This design study concerns a glutamine N5-methyltransferase from Bifidobacterium, an enzyme that adds a methyl group to glutamine; the sequence shown may be one domain of it. The binder is a 76-residue minibinder. Nothing here has been made or tested in a laboratory: the structures, and every effect on binding, are computed predictions.

Target sequence: MAEIMTIKLGGRTNFVEEIPYGGGAKRSQYGWEEGMTEDQCWEAAQGWWRLEPGRAIRAKLALVLNNDSEVVAIGRIEGVVKGEDRLWLLGKQDATGYEQWLHKHVNRNRSQNPIAYFDEKRFVKPEDVTAETADIIIDDAKN

Starting binder sequence: MSEEEKRKEIAKILRPVIEKLIALYFKVSRIQAKNPSEELEELRKILMKLIKEFVKLLKYFKGDDAGDFEVYIKEN

Predicted structure:
Amino acid sequence: MAEIMTIKLGGRTNFVEEIPYGGGAKRSQYGWEEGMTEDQCWEAAQGWWRLEPGRAIRAKLALVLNNDSEVVAIGRIEGVVKGEDRLWLLGKQDATGYEQWLHKHVNRNRSQNPIAYFDEKRFVKPEDVTAETADIIIDDAKN
Amino acid sequence: MSEEEKRKEIAKILRPVIEKLIALYFKVSRIQAKNPSEELEELRKILMKLIKEFVKLLKYFKGDDAGDFEVYIKEN
């Protein structure tokens, strides 16, 4: 059973100087704001998170969502680095085969957890996405 | 005992090497994202392979679970 991971970004924070990011890397910003490229959105989504490494590694795709639950980047997870109780995602921004999902919405109920997983079957297939499609996650109640 | 201590010392050496490889992987990935090239993509893939191999070495030499640094690599 394939799962799609979603990562919801909070508001963007910019730093005058880079701060430690983990694994020896540094970052000058995190979160989301209008105008970010897909690559910037993916970088912002790579950490730090509290999540289960095994589940994250098995995810077929990671969808990066902004505050409005709009898909702003699509990534492929290649690994997870754990330090203490927080994790970074190793991977690549790559929307190949799923470009039709970009800028559509994944309207999830509730949760304050930025990380959520959904069965792939709940998503509108890329080839079935049209200009009228706003939300790519399907309500599976009663099915 | 002495053998176990030798293994732990090797693991201590491997950890910072893995951390530097991961840092380099992030740097190359950022450059590749800004200015894609076949050469940089190959380097990024090579770095991931190196990380995988050094993680295998770390697991082999790790005498006890430190628990504060773990790397999980996706199997193809």

In the modelled complex, the binder's first helix supplies an oily patch. Its Ile22, Tyr25 and Phe26 lie against the target's Val81, Trp88 and Leu90, while its Arg30 forms a salt bridge with the target's Glu43. From the second helix, Arg44 pairs with the target's Glu78, Glu41 pairs with the target's Lys92, and Met48 rests on Leu90. The binder's strand then runs beside a target strand, with backbone hydrogen bonds from Glu70 to Lys82 and from Tyr72 to Val80. Lys74, just beyond, bonds in the same way to Glu78.

Each variant below changes the current lead, which at first is this starting design. Substitutions are always in the binder.

## Variant 1: Phe26 to Arg

Phe26, on the first helix, lies against the target's Ala25, Gln46, Trp88 and Leu90. What happens when this aromatic ring gives way to a long, positively charged chain?

Prediction: predicted affinity falls, and the starting design remains the current lead. Arg26 rests on the target's Tyr21, Ala25 and Trp88 but no longer reaches Leu90 or Gln46. A likely reason is that a charged chain gains little from an oily surface when it finds no polar partner there.

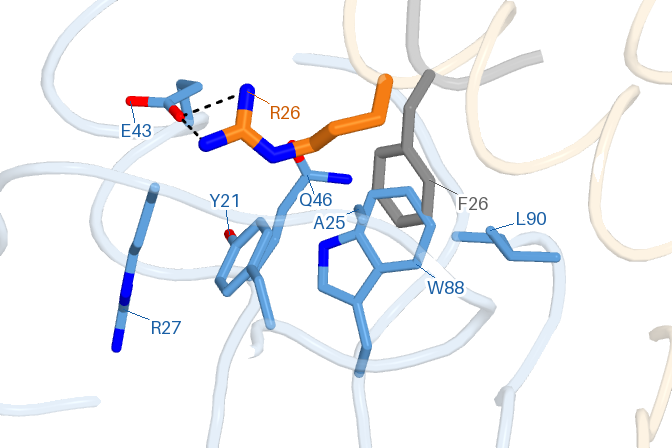
Phe26 to Arg, with the old side chain in gray, the new one in orange and target residues including Tyr21, Gln46, Trp88 and Leu90 in blue. These views use one predicted model apiece and draw its polar contacts as dashes; the text goes by what most predictions agree on, which may be fewer bonds.

## Variant 2: Arg44 to Phe and Asp68 to Trp

Arg44, on the second helix, pairs with the target's Glu78 and lies along Lys92. Asp68, at the end of the third helix, makes a backbone hydrogen bond with the target's Glu84, its own negative charge close to that of the glutamate. Do two large aromatics improve on them?

Prediction: down goes predicted affinity, so the lead is unchanged. Phe44 still covers Lys92 but has no charge to offer Glu78, which probably costs binding. Trp68 keeps the backbone bond to Glu84. The two substitutions arrive together, so their shares cannot be separated.

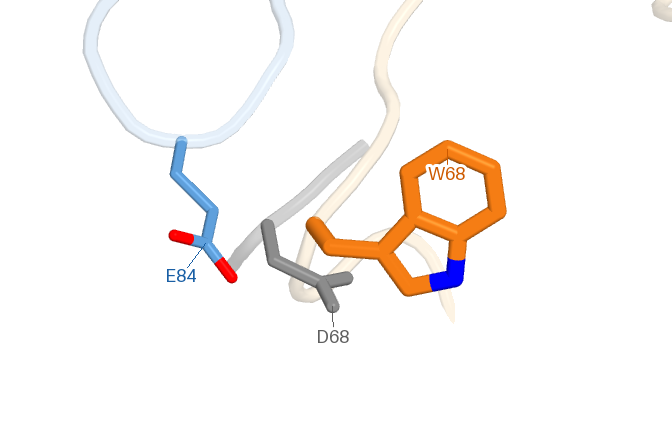
Asp68 to Trp, drawn with the target's Glu84.

## Variant 3: Ile22 to Gln and Asp68 to Glu

Ile22, on the first helix, sits against the target's Val81. Asp68 is again the backbone partner of Glu84. Can the binder accept a polar side chain at 22 together with a longer acid at 68?

Prediction: predicted affinity falls sharply, and the lead stands. The model gives no trustworthy placement for this variant, so there are no new contacts to interpret. Polar Gln is a poor match for oily Val81, which may contribute, but the pair is not tested apart.

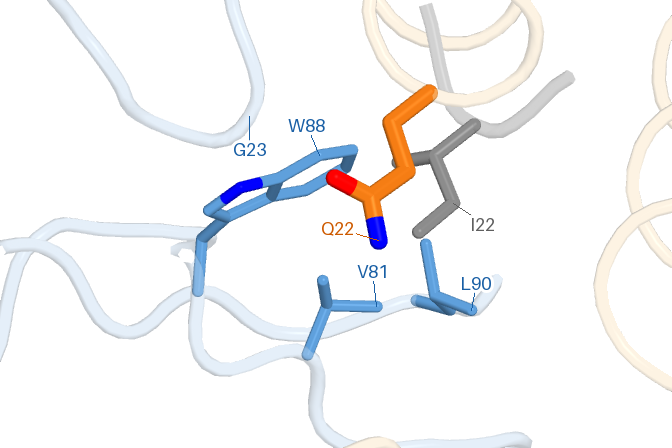
Ile22 to Gln, drawn with the target's Gly23, Val81, Trp88 and Leu90.

## Variant 4: Ile73 to Glu

Ile73, on the binder's strand, only grazes the target's Ile57, Glu78, Gly79 and Leu90. Does a negative charge matter at such a lightly used position?

Prediction: it does, as predicted affinity falls and the lead is kept. Glu73 grazes Ile57, Glu78 and Gly79 and loses touch with Leu90. Placing an acid near the target's own Glu78 probably adds repulsion.

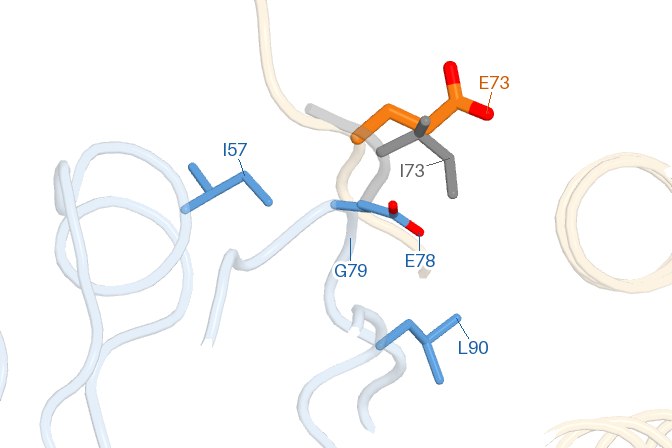
Ile73 to Glu, drawn with the target's Ile57, Glu78, Gly79 and Leu90.

## Variant 5: Glu70 to Asp and Lys74 to Ile

Glu70, on the strand, shares a backbone hydrogen bond with the target's Lys82 and lies against it. Lys74, in the loop that follows, touches Ile57 and Glu78, and its side chain hydrogen-bonds to the backbone of Ala59. What do a shorter acid and an oily chain do here?

Prediction: the variant loses predicted affinity and is set aside. Asp70 keeps its backbone bond but no longer covers Lys82. Ile74 still touches Ile57 and Glu78, yet its side chain cannot hydrogen-bond to Ala59, a plausible part of the loss. Which substitution matters more is unresolved.

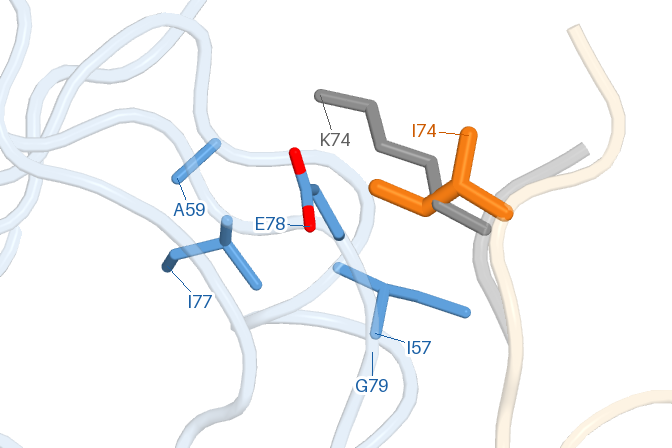
Lys74 to Ile, drawn with the target's Ile57, Ala59, Ile77, Glu78 and Gly79.

## Variant 6: Ala33 to Leu and Glu41 to Gln

Ala33, late in the first helix, touches the target's Asp39. Glu41, on the second helix, forms a salt bridge with the target's Lys92. Would more bulk at 33 and a neutral chain at 41 help?

Prediction: predicted affinity falls; the lead does not change. Leu33 now lies against both Asp39 and Glu43, while Gln41 has no lasting contact with the target. An oily chain beside two acids is a doubtful match, though the lost charge pair at 41 may count as well.

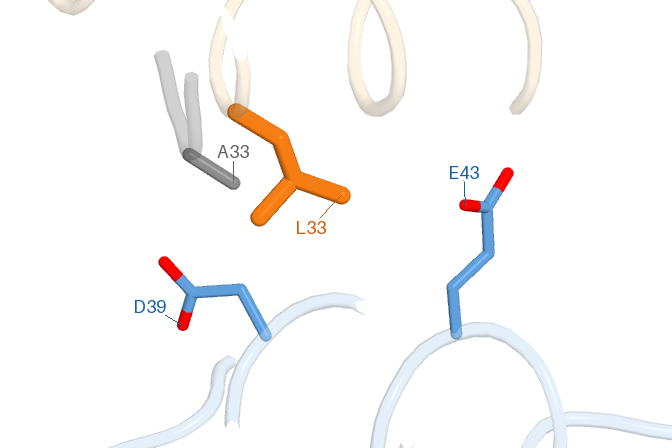
Ala33 to Leu, drawn with the target's Asp39 and Glu43.

## Variant 7: Ala33 to Ser

Ala33 returns, again beside the target's Asp39. What if the substitution is small and polar instead?

Prediction: predicted affinity hardly moves, and the lead stays in place. Ser33 touches Asp39 just as Ala33 does. The two side chains are close in size, which probably explains the small effect.

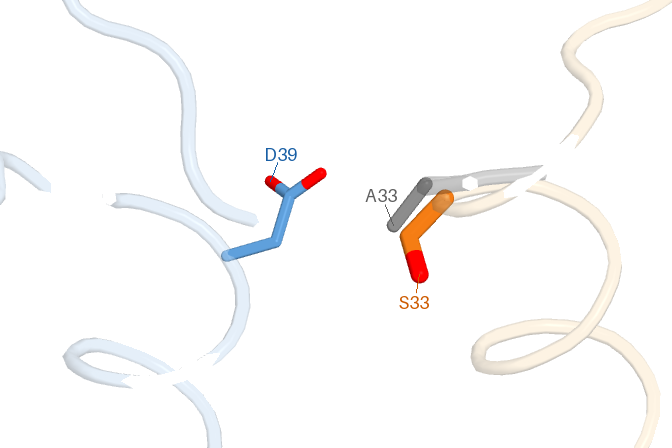
Ala33 to Ser, drawn with the target's Asp39.

## Variant 8: Tyr72 to Arg

Tyr72, on the strand, covers the target's Pro53 and Val80 and shares a backbone hydrogen bond with Val80. Is its aromatic ring essential?

Prediction: apparently not, since predicted affinity stays about level; the lead is retained. Arg72 leans on Ile57 instead and comes near the target's Arg58, a like charge. The backbone bond to Val80 survives, which may be why so little changes.

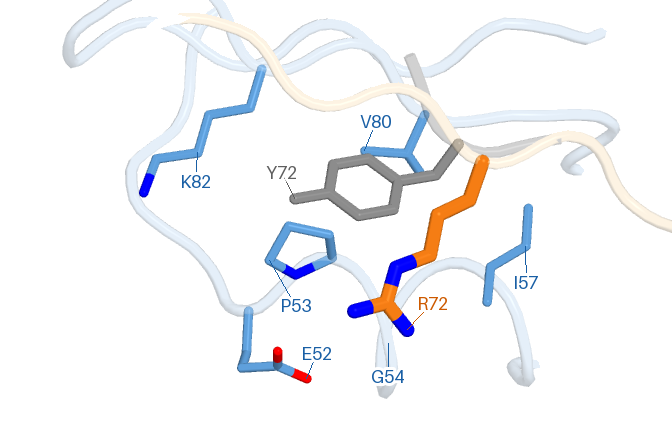
Tyr72 to Arg, drawn with target residues including Pro53, Ile57, Val80 and Lys82.

## Variant 9: Arg30 to Ala and Lys74 to Ile

Arg30, on the first helix, holds the target's Glu43 in a salt bridge. Lys74 touches Ile57 and Glu78 and bonds to the backbone of Ala59. How does the binder fare without either charged chain?

Prediction: predicted affinity falls, leaving the lead as it was. Ala30 only skims Glu43, and Ile74 again lacks the side-chain bond to Ala59. Losing two positive charges next to target acids is a likely cause, with the shares unknown.

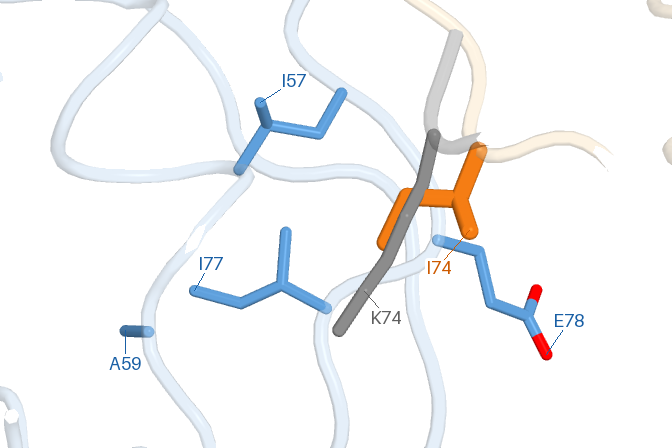
Lys74 to Ile, drawn with the target's Ile57, Ala59, Ile77 and Glu78.

## Variant 10: Glu19 to Ile

Glu19, on the first helix, makes only slight contact with the target's Gly23. Does an oily chain find more to hold?

Prediction: no real change in predicted affinity, and no change of lead. Ile19 settles against the target's Gly24, while Asp68 loses its backbone bond to Glu84. The contacts do not show whether these effects offset each other.

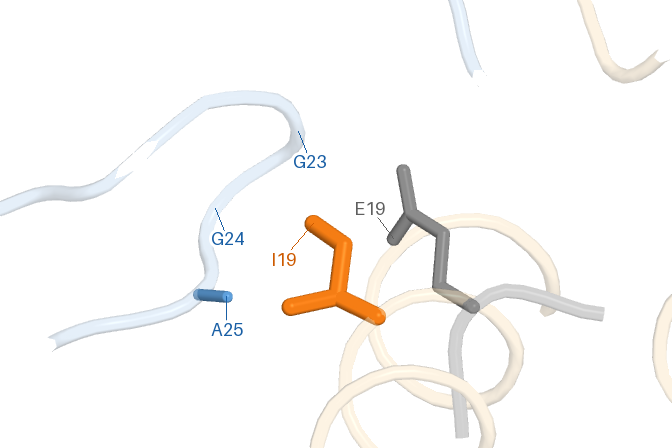
Glu19 to Ile, drawn with the target's Gly23, Gly24 and Ala25.

## Variant 11: Lys20 to Glu and Phe69 to Trp

Lys20, on the first helix, has no lasting contact with the target. Phe69, in the loop before the strand, just brushes Val81 and Lys82. What do a reversed charge and a larger aromatic bring?

Prediction: predicted affinity rises, and this variant becomes the current lead. Trp69 lies against the target's Val81, Gly83, Glu84 and Trp88 and hydrogen-bonds to Glu84. Glu20 merely grazes Gly23, and the binder's Arg15 gains a salt bridge with Glu84. The larger aromatic surface at 69 is a plausible source of the gain, but the pair is not separated here.

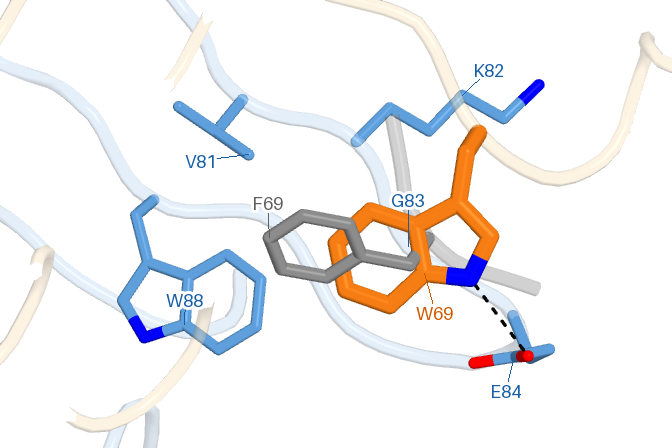
Phe69 to Trp, drawn with the target's Val81, Lys82, Gly83, Glu84 and Trp88.

## Variant 12: Asp68 to Tyr and Trp69 to His

In the new lead, Asp68 lies against the target's Glu84, and Trp69 covers Val81, Gly83, Glu84 and Trp88. Can Tyr and His take over?

Prediction: predicted affinity falls, so both substitutions are dropped. Tyr68 forms a backbone hydrogen bond with Glu84, but His69 touches only Gly83. The smaller ring at 69 gives up much of the contact surface, a likely cost, though Tyr68 may share the blame.

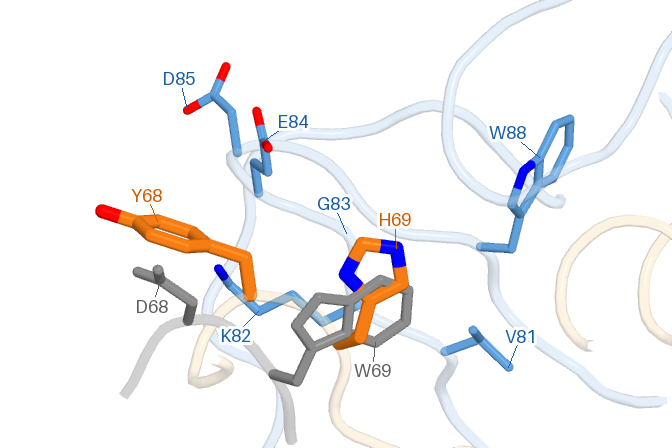
Asp68 to Tyr and Trp69 to His, drawn with target residues including Val81, Gly83, Glu84 and Trp88.

## Variant 13: Ala23 to Pro and Ile51 to Asp

Ala23, within the first helix, rests on the target's Gly23. Ile51, on the second helix, makes only faint contact with Val81. How do a proline and an acid fare in these places?

Prediction: a fall in predicted affinity, with the lead unaltered. Pro23 shifts to the target's Ala25, Asp51 is still only faintly in contact with Val81, and the Arg15 salt bridge with Glu84 disappears. Proline tends to disturb helices, which may matter here, but Asp51 cannot be excluded.

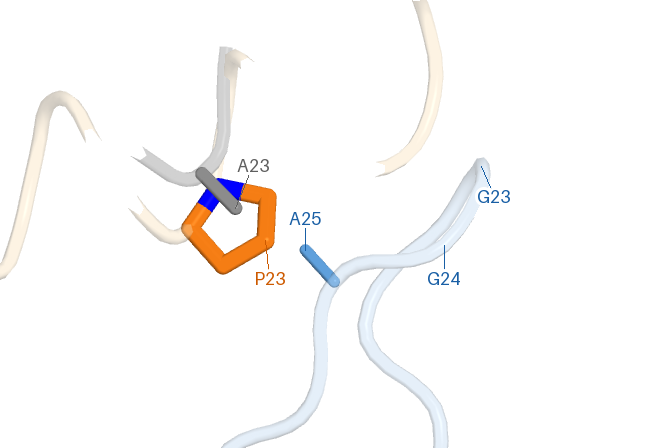
Ala23 to Pro, drawn with the target's Gly23, Gly24 and Ala25.

## Variant 14: Glu20 to Leu

Glu20, on the first helix, grazes the target's Gly23. Does it matter if this acid becomes oily?

Prediction: predicted affinity is essentially flat, and the lead keeps Glu20. Leu20 has no lasting contact with the target. A residue that touches so little probably has little to lose.

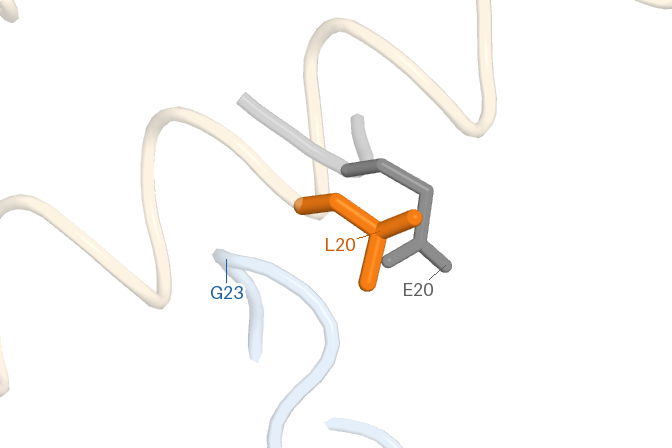
Glu20 to Leu, drawn with the target's Gly23.

## Variant 15: Arg44 to Tyr

Arg44 pairs with the target's Glu78, and its side chain hydrogen-bonds to the backbone of Gly91, with Lys92 close by. Can a tyrosine do the same work?

Prediction: not fully, for predicted affinity falls and Arg44 stays. Tyr44 keeps the bond to Gly91 and lies against Glu78 and Lys92. What it lacks is a positive charge for Glu78, the likeliest reason for the loss.

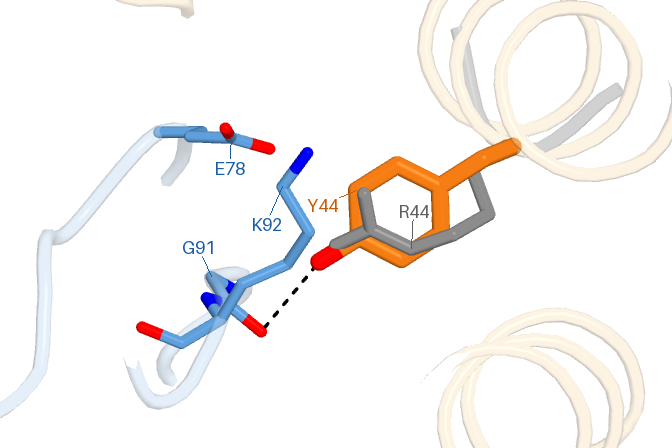
Arg44 to Tyr, drawn with the target's Glu78, Gly91 and Lys92.

## Variant 16: Ile22 to Val and Ile73 to Phe

Ile22 now touches both Val81 and Trp88 of the target. Ile73, on the strand, grazes Ile57, Glu78 and Gly79. What follows from trimming one and enlarging the other?

Prediction: predicted affinity falls, and the lead holds. Val22 keeps Trp88 but loses Val81, as its shorter chain might suggest. Phe73 grazes the same three residues as before. The loss cannot be assigned to either substitution alone.

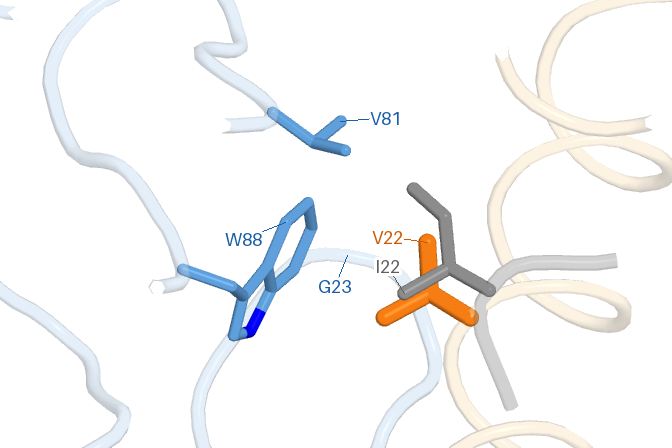
Ile22 to Val, drawn with the target's Gly23, Val81 and Trp88.

## Variant 17: Trp69 to Tyr

Trp69 covers the target's Val81, Gly83, Glu84 and Trp88 and hydrogen-bonds to Glu84. Is another aromatic with a polar group good enough?

Prediction: predicted affinity drops steeply, and Trp69 remains in the lead. Tyr69 touches only the target's Gly23, and the salt bridges from the binder's Arg15 and Lys62 to Glu84 are gone too. The smaller ring probably cannot replace the broad surface of Trp.

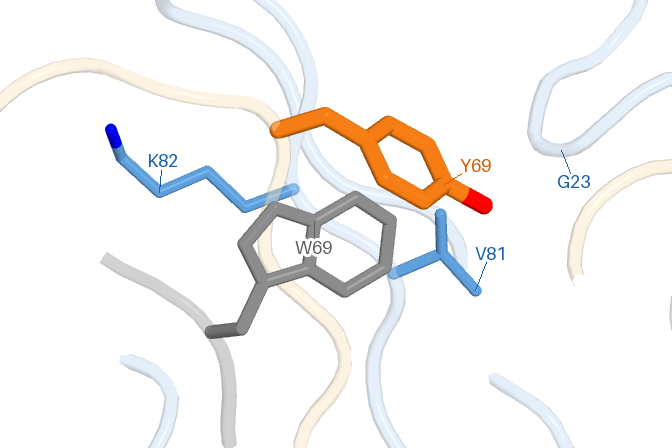
Trp69 to Tyr, with the old binder laid onto the new pose and the target's Gly23, Val81 and Lys82 drawn.

## Variant 18: Glu19 to Tyr and Tyr25 to Lys

Glu19 grazes the target's Gly23. Tyr25, facing the target from the same helix, hydrogen-bonds to Glu78 and to the backbone of Gly91 and lies against Leu90. What happens when an aromatic appears at 19 and leaves 25?

Prediction: a large fall in predicted affinity, and the lead survives. Tyr19 gains contact with the target's Tyr21 and Trp88, but Lys25 keeps only the bond to the Gly91 backbone. Losing the aromatic cover on Leu90 is a likely cost, though the two substitutions are not tested singly.

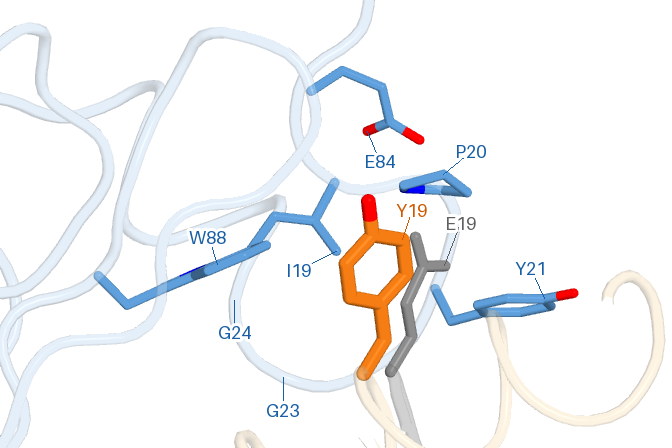
Glu19 to Tyr, drawn with target residues including Tyr21, Gly23, Gly24 and Trp88.

## Variant 19: Phe26 to Arg

In the current lead, which carries Glu20 and Trp69, Phe26 lies against the target's Tyr21, Trp88 and Leu90. How does the substitution from the first variant behave in this setting?

Prediction: predicted affinity rises, and Arg26 joins the lead. Its side chain now hydrogen-bonds to the backbone of the target's Gln46 and Leu89 and lies against Gln46. Those polar partners, absent in the first variant, plausibly explain the different result. The gain comes even though Glu41 loses its salt bridge with Lys92.

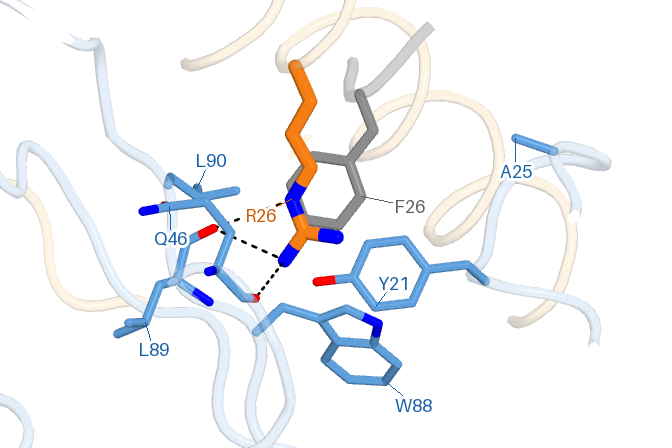
Phe26 to Arg, drawn with target residues including Tyr21, Gln46, Trp88, Leu89 and Leu90.

## The best design overall

The last lead, with Glu20, Arg26 and Trp69, is the best design overall, and its predicted affinity is far higher than that of the starting design.

Final binder sequence: MSEEEKRKEIAKILRPVIEELIALYRKVSRIQAKNPSEELEELRKILMKLIKEFVKLLKYFKGDDAGDWEVYIKEN

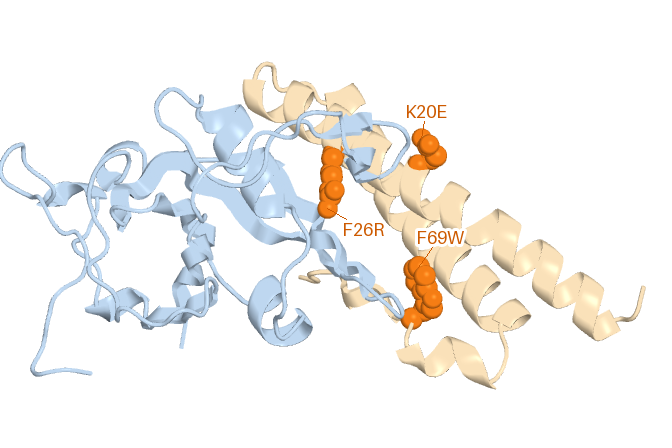
The whole final complex, with the target in pale blue, the binder in pale orange and the side chains that differ from the start as orange spheres.

## What this target wants from a binder

The predictions favor a broad aromatic at 69, where Trp covers the target's Val81 and Trp88 and bonds to Glu84. Tyr is much worse there, and His does poorly in a paired change. Near Glu84, the positive charges of Arg15 and Lys62 also look useful.

On the first helix, an oily Ile suits 22 and Tyr suits 25, although both were tested only in pairs. Position 26 depends on its surroundings: Arg is favored once it reaches polar partners around Gln46 and Leu89, and not before.

Positive charge belongs opposite the target's acids. Arg44 facing Glu78 is the best supported case, since neither aromatic tried there matches it. Arg30 near Glu43 and Lys74 near Glu78 fit the same pattern, with less certainty because their losses come from paired changes.

Positions 19, 20 and 72 tolerate at least one quite different side chain, and 33 accepts a small one. What to avoid is an acid at 73, near Glu78. Proline at 23 and a bulky oily chain at 33 also look unwise, but each was tried only alongside another substitution.